Mutational analysis of a minibinder against a MarR-family regulator

The starting design was a helical minibinder of 94 residues, modelled with its fifth helix lying against a largely helical surface of the target, a MarR-family DNA-binding transcriptional regulator from Pontibacter.

Target sequence: MRIEDEIQQKDFKDDHRRMVVNLLFTNNWLNQQFIPFFKQFGLTLQQHNVLSIVRGQQPKPVCFGEVQERMVDRNSNVTRLVDKLIEKGYVTRDICQANRRMIELRLTPKGTELLSQIDEQMPTFFHRFHNLTQEEAVLVSKLLDKLRG

Starting binder sequence: EDDDYENMSDEEVDKLRDMYEKENPEAKGMYDKESKDILIKVAKKVAGGKVKGLEKMSNKQLLRVIYRILLQKYGPEDGFSLLLQYYQIYKLAQ

Here is the predicted structure of the unmutated complex.
Amino acid sequence: MRIEDEIQQKDFKDDHRRMVVNLLFTNNWLNQQFIPFFKQFGLTLQQHNVLSIVRGQQPKPVCFGEVQERMVDRNSNVTRLVDKLIEKGYVTRDICQANRRMIELRLTPKGTELLSQIDEQMPTFFHRFHNLTQEEAVLVSKLLDKLRG
Amino acid sequence: EDDDYENMSDEEVDKLRDMYEKENPEAKGMYDKESKDILIKVAKKVAGGKVKGLEKMSNKQLLRVIYRILLQKYGPEDGFSLLLQYYQIYKLAQ
């Protein structure tokens, strides 16, 4: 469905405005696909983002500030997200050995296993995006990188 | 253990909203007079035409309708986040 129809808009002033609105809508639509996927593992979208960041730094722990910087949504309340993940047993925190004012975050074995289970299902989930060809996906990625500079 | 957000009282919905807005202050702008047309569009989008009388509702009533639908589908944290995204999309499109 065209973006004009999706948001009940007759037209746009120009193609760049149409593109920006379409990107925002498409991000919202992508989140609506991912949220139910992660919910079956007991995670919110942002909780999974935190776990992915901590795993991506392994074997090194992640300092709390580094998680904030790497969140997809940088306005996220990382403290609350981490507290929930600690309650669920997926993450631990410790005082940083090199800087006692900093907090280190690490995955637990339970957290590592959960991410492994998610990774096993991820390829099947991604088949929903194959209405674009590989060549089209490469082009979109290149244009999005160009847009940001 | 699914919660039944669609059948929550207005007071319960308002309490969940207040908790979310305390942690996410950018959400507070939706009560402004200028937001009504946007909230009607969001309600139509998320409800799929299943709710009548949207044009006669206040912003508070519109938000309650939208919250019940989105929280039922996506849970409170992600549901409120999706609402913020919808609001920003329609606001920019104007």

Along that helix, binder Gln85 and Tyr86 supplied hydrogen bonds to a polar patch of target Asn28, Asn31 and Gln32, while binder Leu82, Ile89 and Leu92 covered nonpolar surface on either side. Helices 1, 3 and 4 contributed further contacts. All structures and outcomes were computed rather than measured, with each effect inferred by comparing predicted interfaces. Each mutant was made from the best design so far, termed the parent, and judged against it.

1. Together, Y74T and D78I were predicted to make the binder hold the target far less tightly. In the parent, Tyr74 on helix 4 hydrogen-bonded to target Gln32 and lay against Ile35 and Pro36, while Asp78 on helix 5 bonded to the backbone of target Leu45. The mutant could not be placed reliably on the target. Threonine lacks tyrosine's reach and an isoleucine side chain cannot hydrogen-bond, so either mutation may have been responsible.

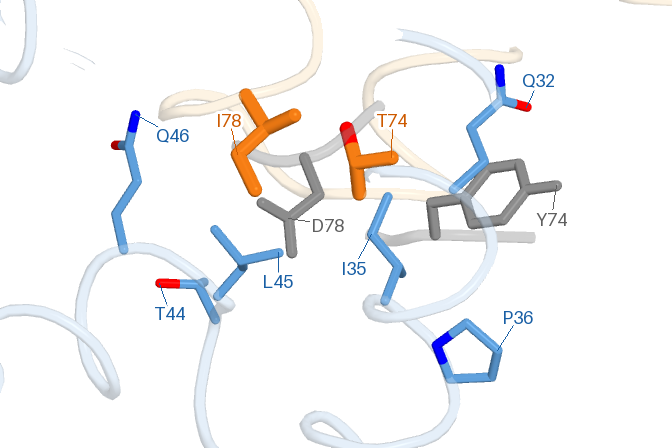
Y74T and D78I, with old side chains in gray, new ones in orange, and target residues including Gln32, Ile35 and Leu45 in blue. Throughout, dashed lines are the polar contacts of just the one model drawn; the text follows the consensus of the predictions, so the two can differ.

2. V42A was a probable impairment, and a large one. Neither residue at this helix 3 position touched the target steadily, yet binder Tyr74 lost its hydrogen bond to target Gln32, and binder Glu23 and Glu77 lost their packing against target Arg80 and Thr44. The smaller side chain may have altered how this parent's helices settled together.

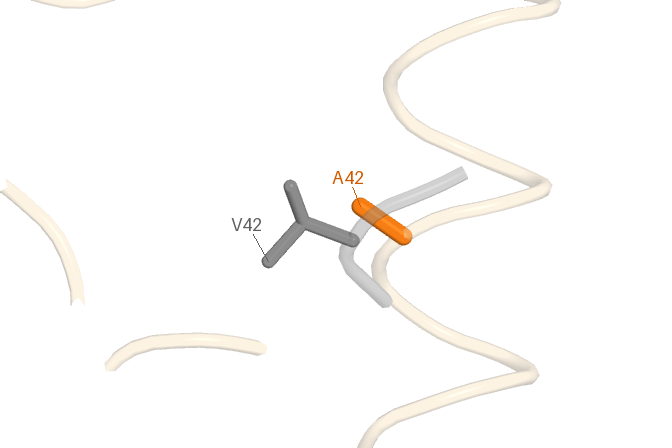
V42A, with the old binder laid onto the new pose and no target residue close enough to draw.

3. With E77S and A93R, both on helix 5, the binder likely ranked alongside the parent, which was retained. Ser77 gave up the contact with target Thr44. Ala93 had touched target Val21 and bonded through its backbone to Gln9, whereas Arg93 hydrogen-bonded to the target backbone at Ile7 and Gln8. Gains and losses may have cancelled.

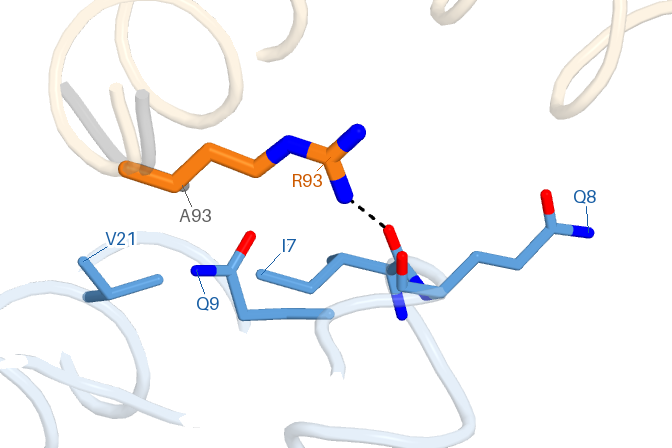
A93R beside target Ile7, Gln8, Gln9 and Val21.

4. A93N was predicted to loosen binding. Asn93 rested against target Ile7 and Gln9 without alanine's backbone hydrogen bond, and neither it nor binder Leu92 retained contact with target Val21. Asparagine perhaps displaced the helix end without forming compensating bonds like those of arginine.

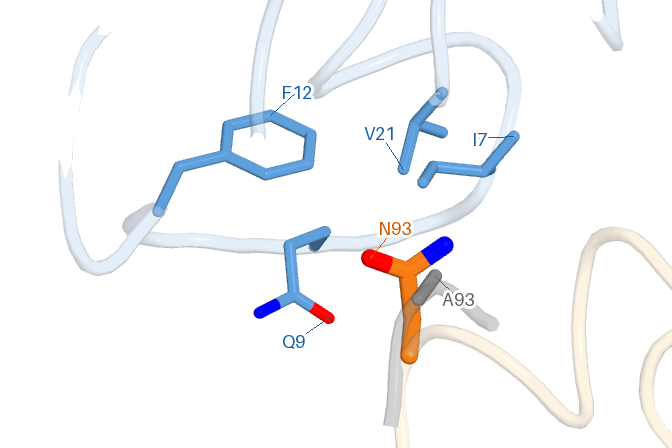
A93N beside target Ile7, Gln9, Phe12 and Val21.

5. M19E was probably neutral and was not kept. Neither methionine nor glutamate at this helix 1 position made a lasting target contact, consistent with a site that could accept a charge without disturbing the interface.

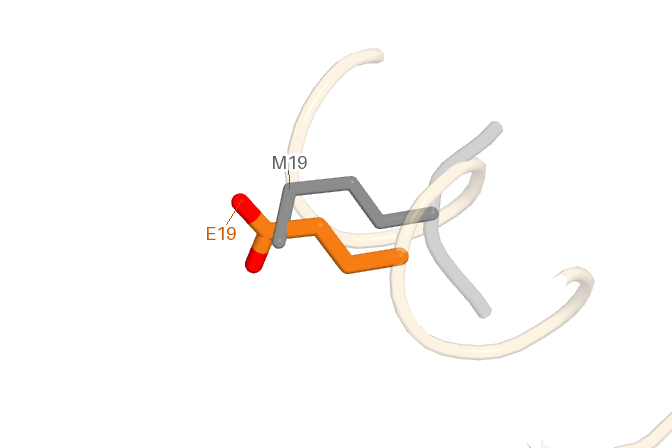
M19E, with no target residue near enough to be shown.

6. With E77P, the binder likely stood level with the parent, which again remained. Proline preserved the contact with target Thr44, although neighbouring binder Asp78 lost its own. Proline is often tolerated near the start of a helix, and this result, like mutant 3, suggested that the charge of Glu77 was dispensable.

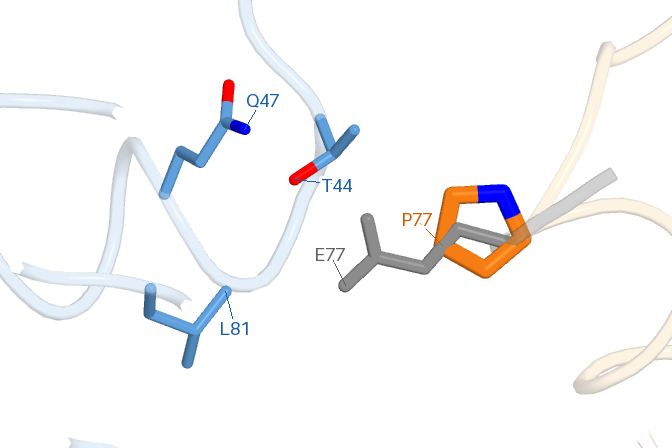
E77P beside target Thr44, Gln47 and Leu81.

7. Combining K45M and A93V weakened predicted binding greatly. Lys45 on helix 3 had formed a salt bridge with target Glu6 and leaned on Phe25, but methionine only grazed them. Val93 still touched target Val21 but lacked the backbone bond to Gln9. Hydrogen bonds from binder Tyr74 to target Gln32 and from binder Gln85 to target Asn28 also disappeared. The two mutations' contributions could not be separated.

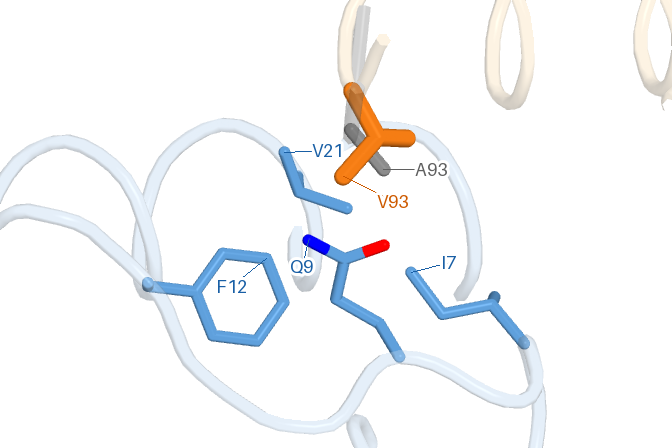
A93V beside target Ile7, Gln9, Phe12 and Val21.

8. Q72E with D78R was, in all probability, a severe impairment, and no reliable bound arrangement emerged. Gln72 on helix 4 had merely brushed target Lys39, whereas binder Asp78 had fitted against target Ile35 and Thr44 and bonded to the Leu45 backbone. A long, positive arginine seemed ill suited to replace a compact hydrogen-bond acceptor, although D78R was not tested alone.

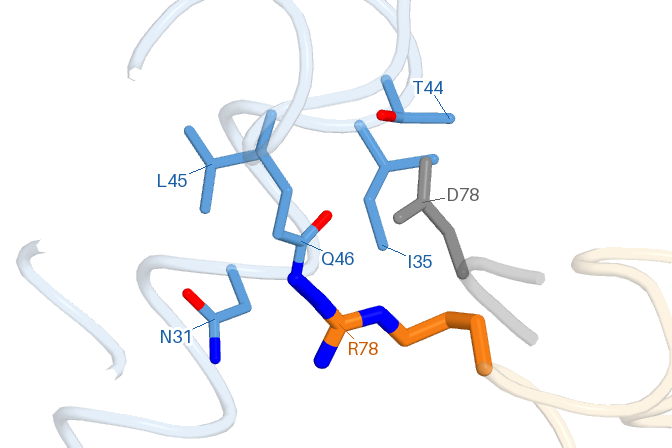
D78R among target Asn31, Ile35, Thr44, Leu45 and Gln46.

9. With Q85M, the binder likely ranked below the parent. Methionine, in the middle of helix 5, still lay against target Asn28 but could not reproduce glutamine's hydrogen bonds to Asn28 and Asn31. Despite new contacts elsewhere, this amide-rich patch appeared to prefer a polar partner.

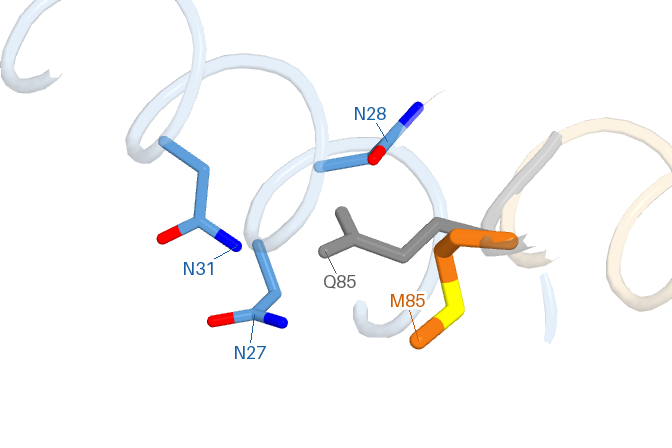
Q85M beside target Asn27, Asn28 and Asn31.

10. I69V was predicted to tighten binding, and this mutant became the parent. Neither side chain at this helix 4 position contacted the target steadily. Binder Tyr90 gained a hydrogen bond to the backbone of target Glu6, while binder Glu23 and Glu77 lost packing contacts. The same shifts had accompanied Q85M, so the contacts did not explain the gain.

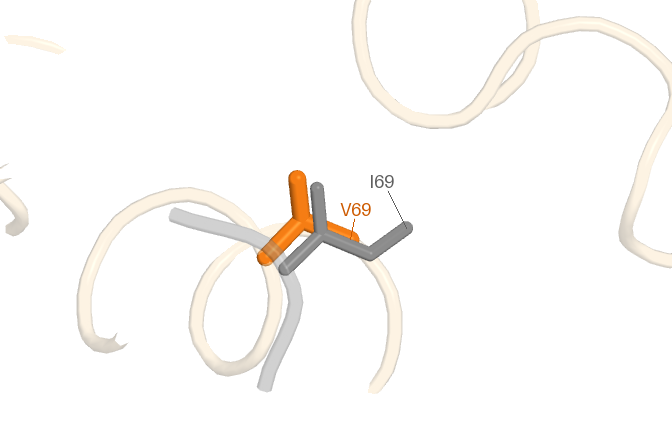
I69V, with no target residue within drawing distance.

11. K45Y with Y74M was a probable impairment of large size, leaving the binder without a dependable position on the target. The pair removed both the charge that met target Glu6 and the hydroxyl that bonded to target Gln32. Either loss, or both, could have accounted for the result.

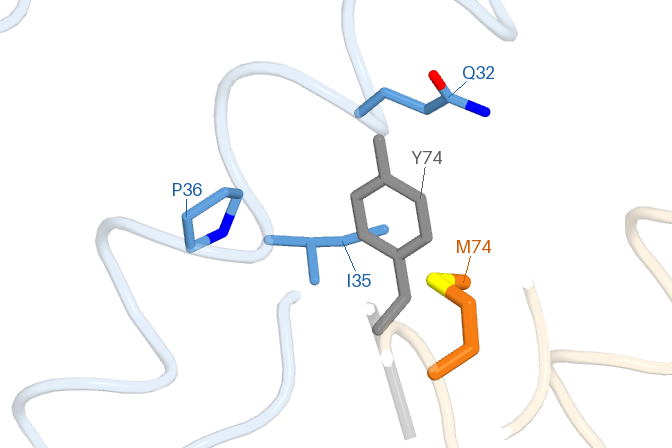
Y74M beside target Gln32, Ile35 and Pro36.

12. With R17L and V42A, the binder likely ranked above the parent, and both mutations were carried forward. Neither position, on helices 1 and 3 respectively, engaged the target steadily before or after. Binder Tyr86 gained a hydrogen bond to target Asn28, and binder Glu23 and Glu77 settled against target Asn77 and Thr44, while binder Tyr90 lost its recently gained bond. Since V42A alone had been very harmful in the starting design, its effect may have depended on Leu17, Val69 or both, perhaps through internal repacking.

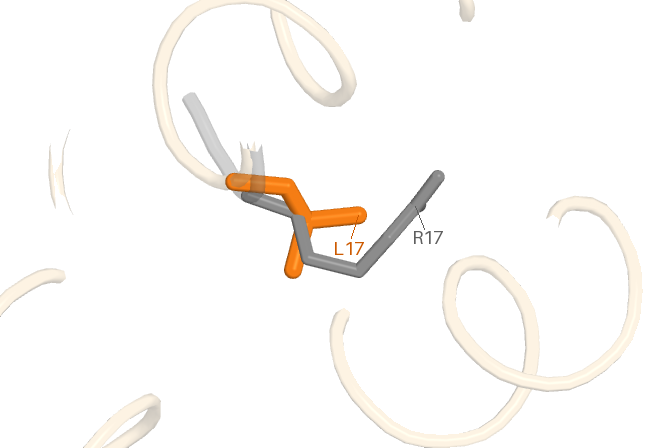
R17L, with no target residue close enough to appear.

13. Q88E left predicted binding much as before and was not adopted. Both glutamine and glutamate at this helix 5 position only skimmed target Leu24, which may explain why the charge mattered little. Binder Leu92 gained a contact with target Arg17 without evident benefit.

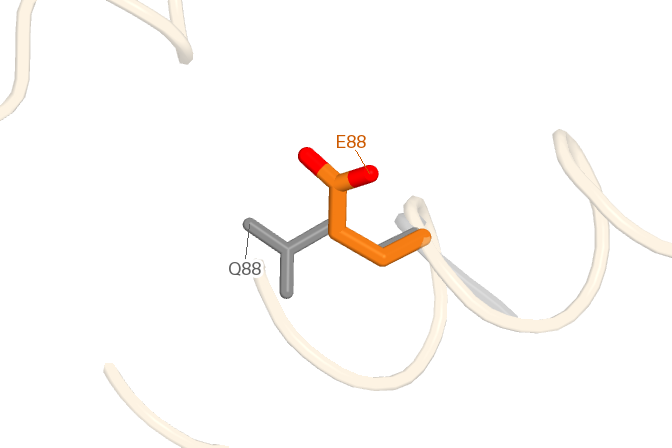
Q88E, with no target residue near enough to draw.

14. Y86H was a probable impairment. On helix 5, Tyr86 had rested on target Asn28 and hydrogen-bonded to both Asn28 and Gln32, whereas histidine scarcely reached either. Histidine can also form hydrogen bonds, so the length of tyrosine seemed to matter as well as its polarity.

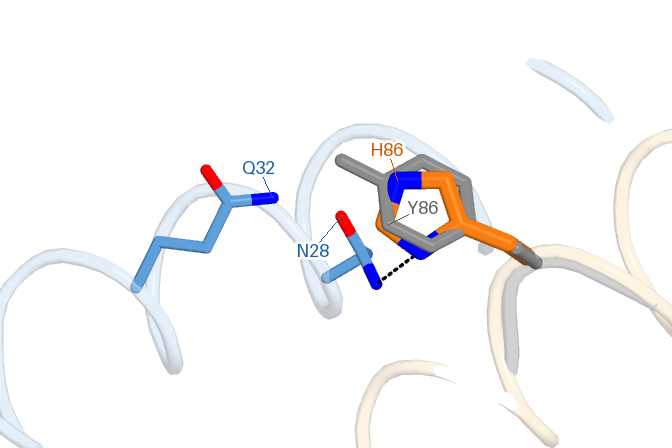
Y86H beside target Asn28 and Gln32.

15. With E23D, the binder likely ranked about equal to the parent, which was kept. Aspartate on helix 1 preserved the hydrogen bond to target Asn77 and the salt bridge with target Arg80. A carboxylate of either length apparently served this site.

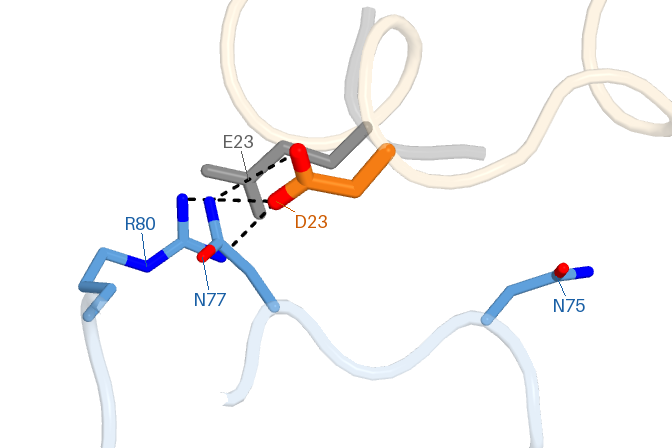
E23D beside target Asn75, Asn77 and Arg80.

16. Together, N24H and K45F were predicted to make the binder adhere less tightly. In a binder loop, His24 made fuller contact with target Asn75 than asparagine had. Binder Phe45 still met target Phe25 but lost lysine's salt bridge with target Glu6 and its bond to that residue's backbone. These losses were a plausible cause, though N24H could not be excluded.

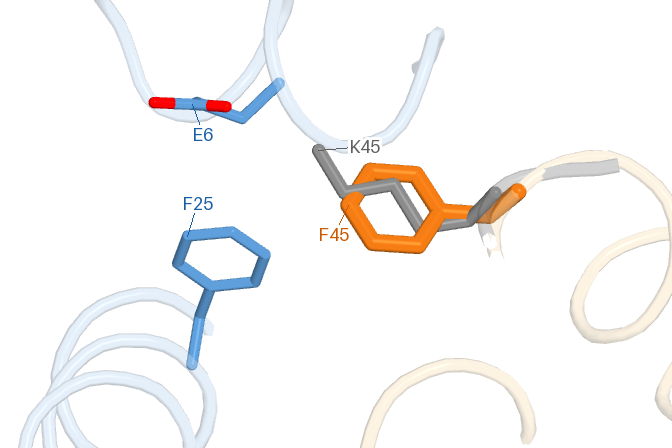
K45F beside target Glu6 and Phe25.

The best design overall was mutant 12, carrying R17L, V42A and I69V. It ranked far above the starting design in predicted binding, and its interface was modelled with confidence, although none of the mutated residues contacted the target steadily. Its peripheral contacts included a salt bridge from binder Asp2 to target Lys39 and a hydrogen bond from binder Glu26 to target Asn75.

Final binder sequence: EDDDYENMSDEEVDKLLDMYEKENPEAKGMYDKESKDILIKAAKKVAGGKVKGLEKMSNKQLLRVIYRVLLQKYGPEDGFSLLLQYYQIYKLAQ

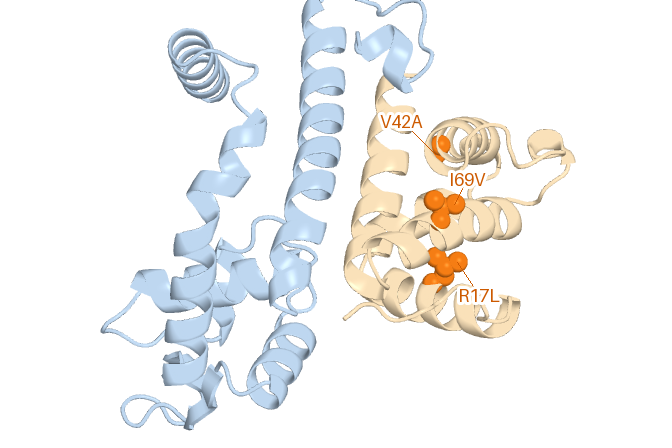
The final complex, with the target in pale blue, the binder in pale orange and side chains that differ from the start as orange spheres.

For this target, the predictions favored a helix with a hydrogen-bonding centre and nonpolar flanks. Single mutations supported glutamine at binder position 85 and tyrosine at 86, facing target Asn28, Asn31 and Gln32. Binder Leu82, Ile89, Tyr90 and Leu92 covered the surrounding hydrophobic surface but were never varied. Paired mutations pointed less directly to lysine at 45 for target Glu6, tyrosine at 74 for target Gln32 and Ile35, and aspartate at 78 for the target Leu45 backbone. Either acidic residue suited binder position 23 opposite target Arg80, and binder positions 19, 77 and 88 tolerated the changes tried. The predictions disfavored exchanging the main polar contacts for hydrophobic side chains, shortening Tyr86 or placing asparagine at 93. They favored preserving the contact face while adjusting residues away from it, where a mutation's value could depend on the rest of the sequence.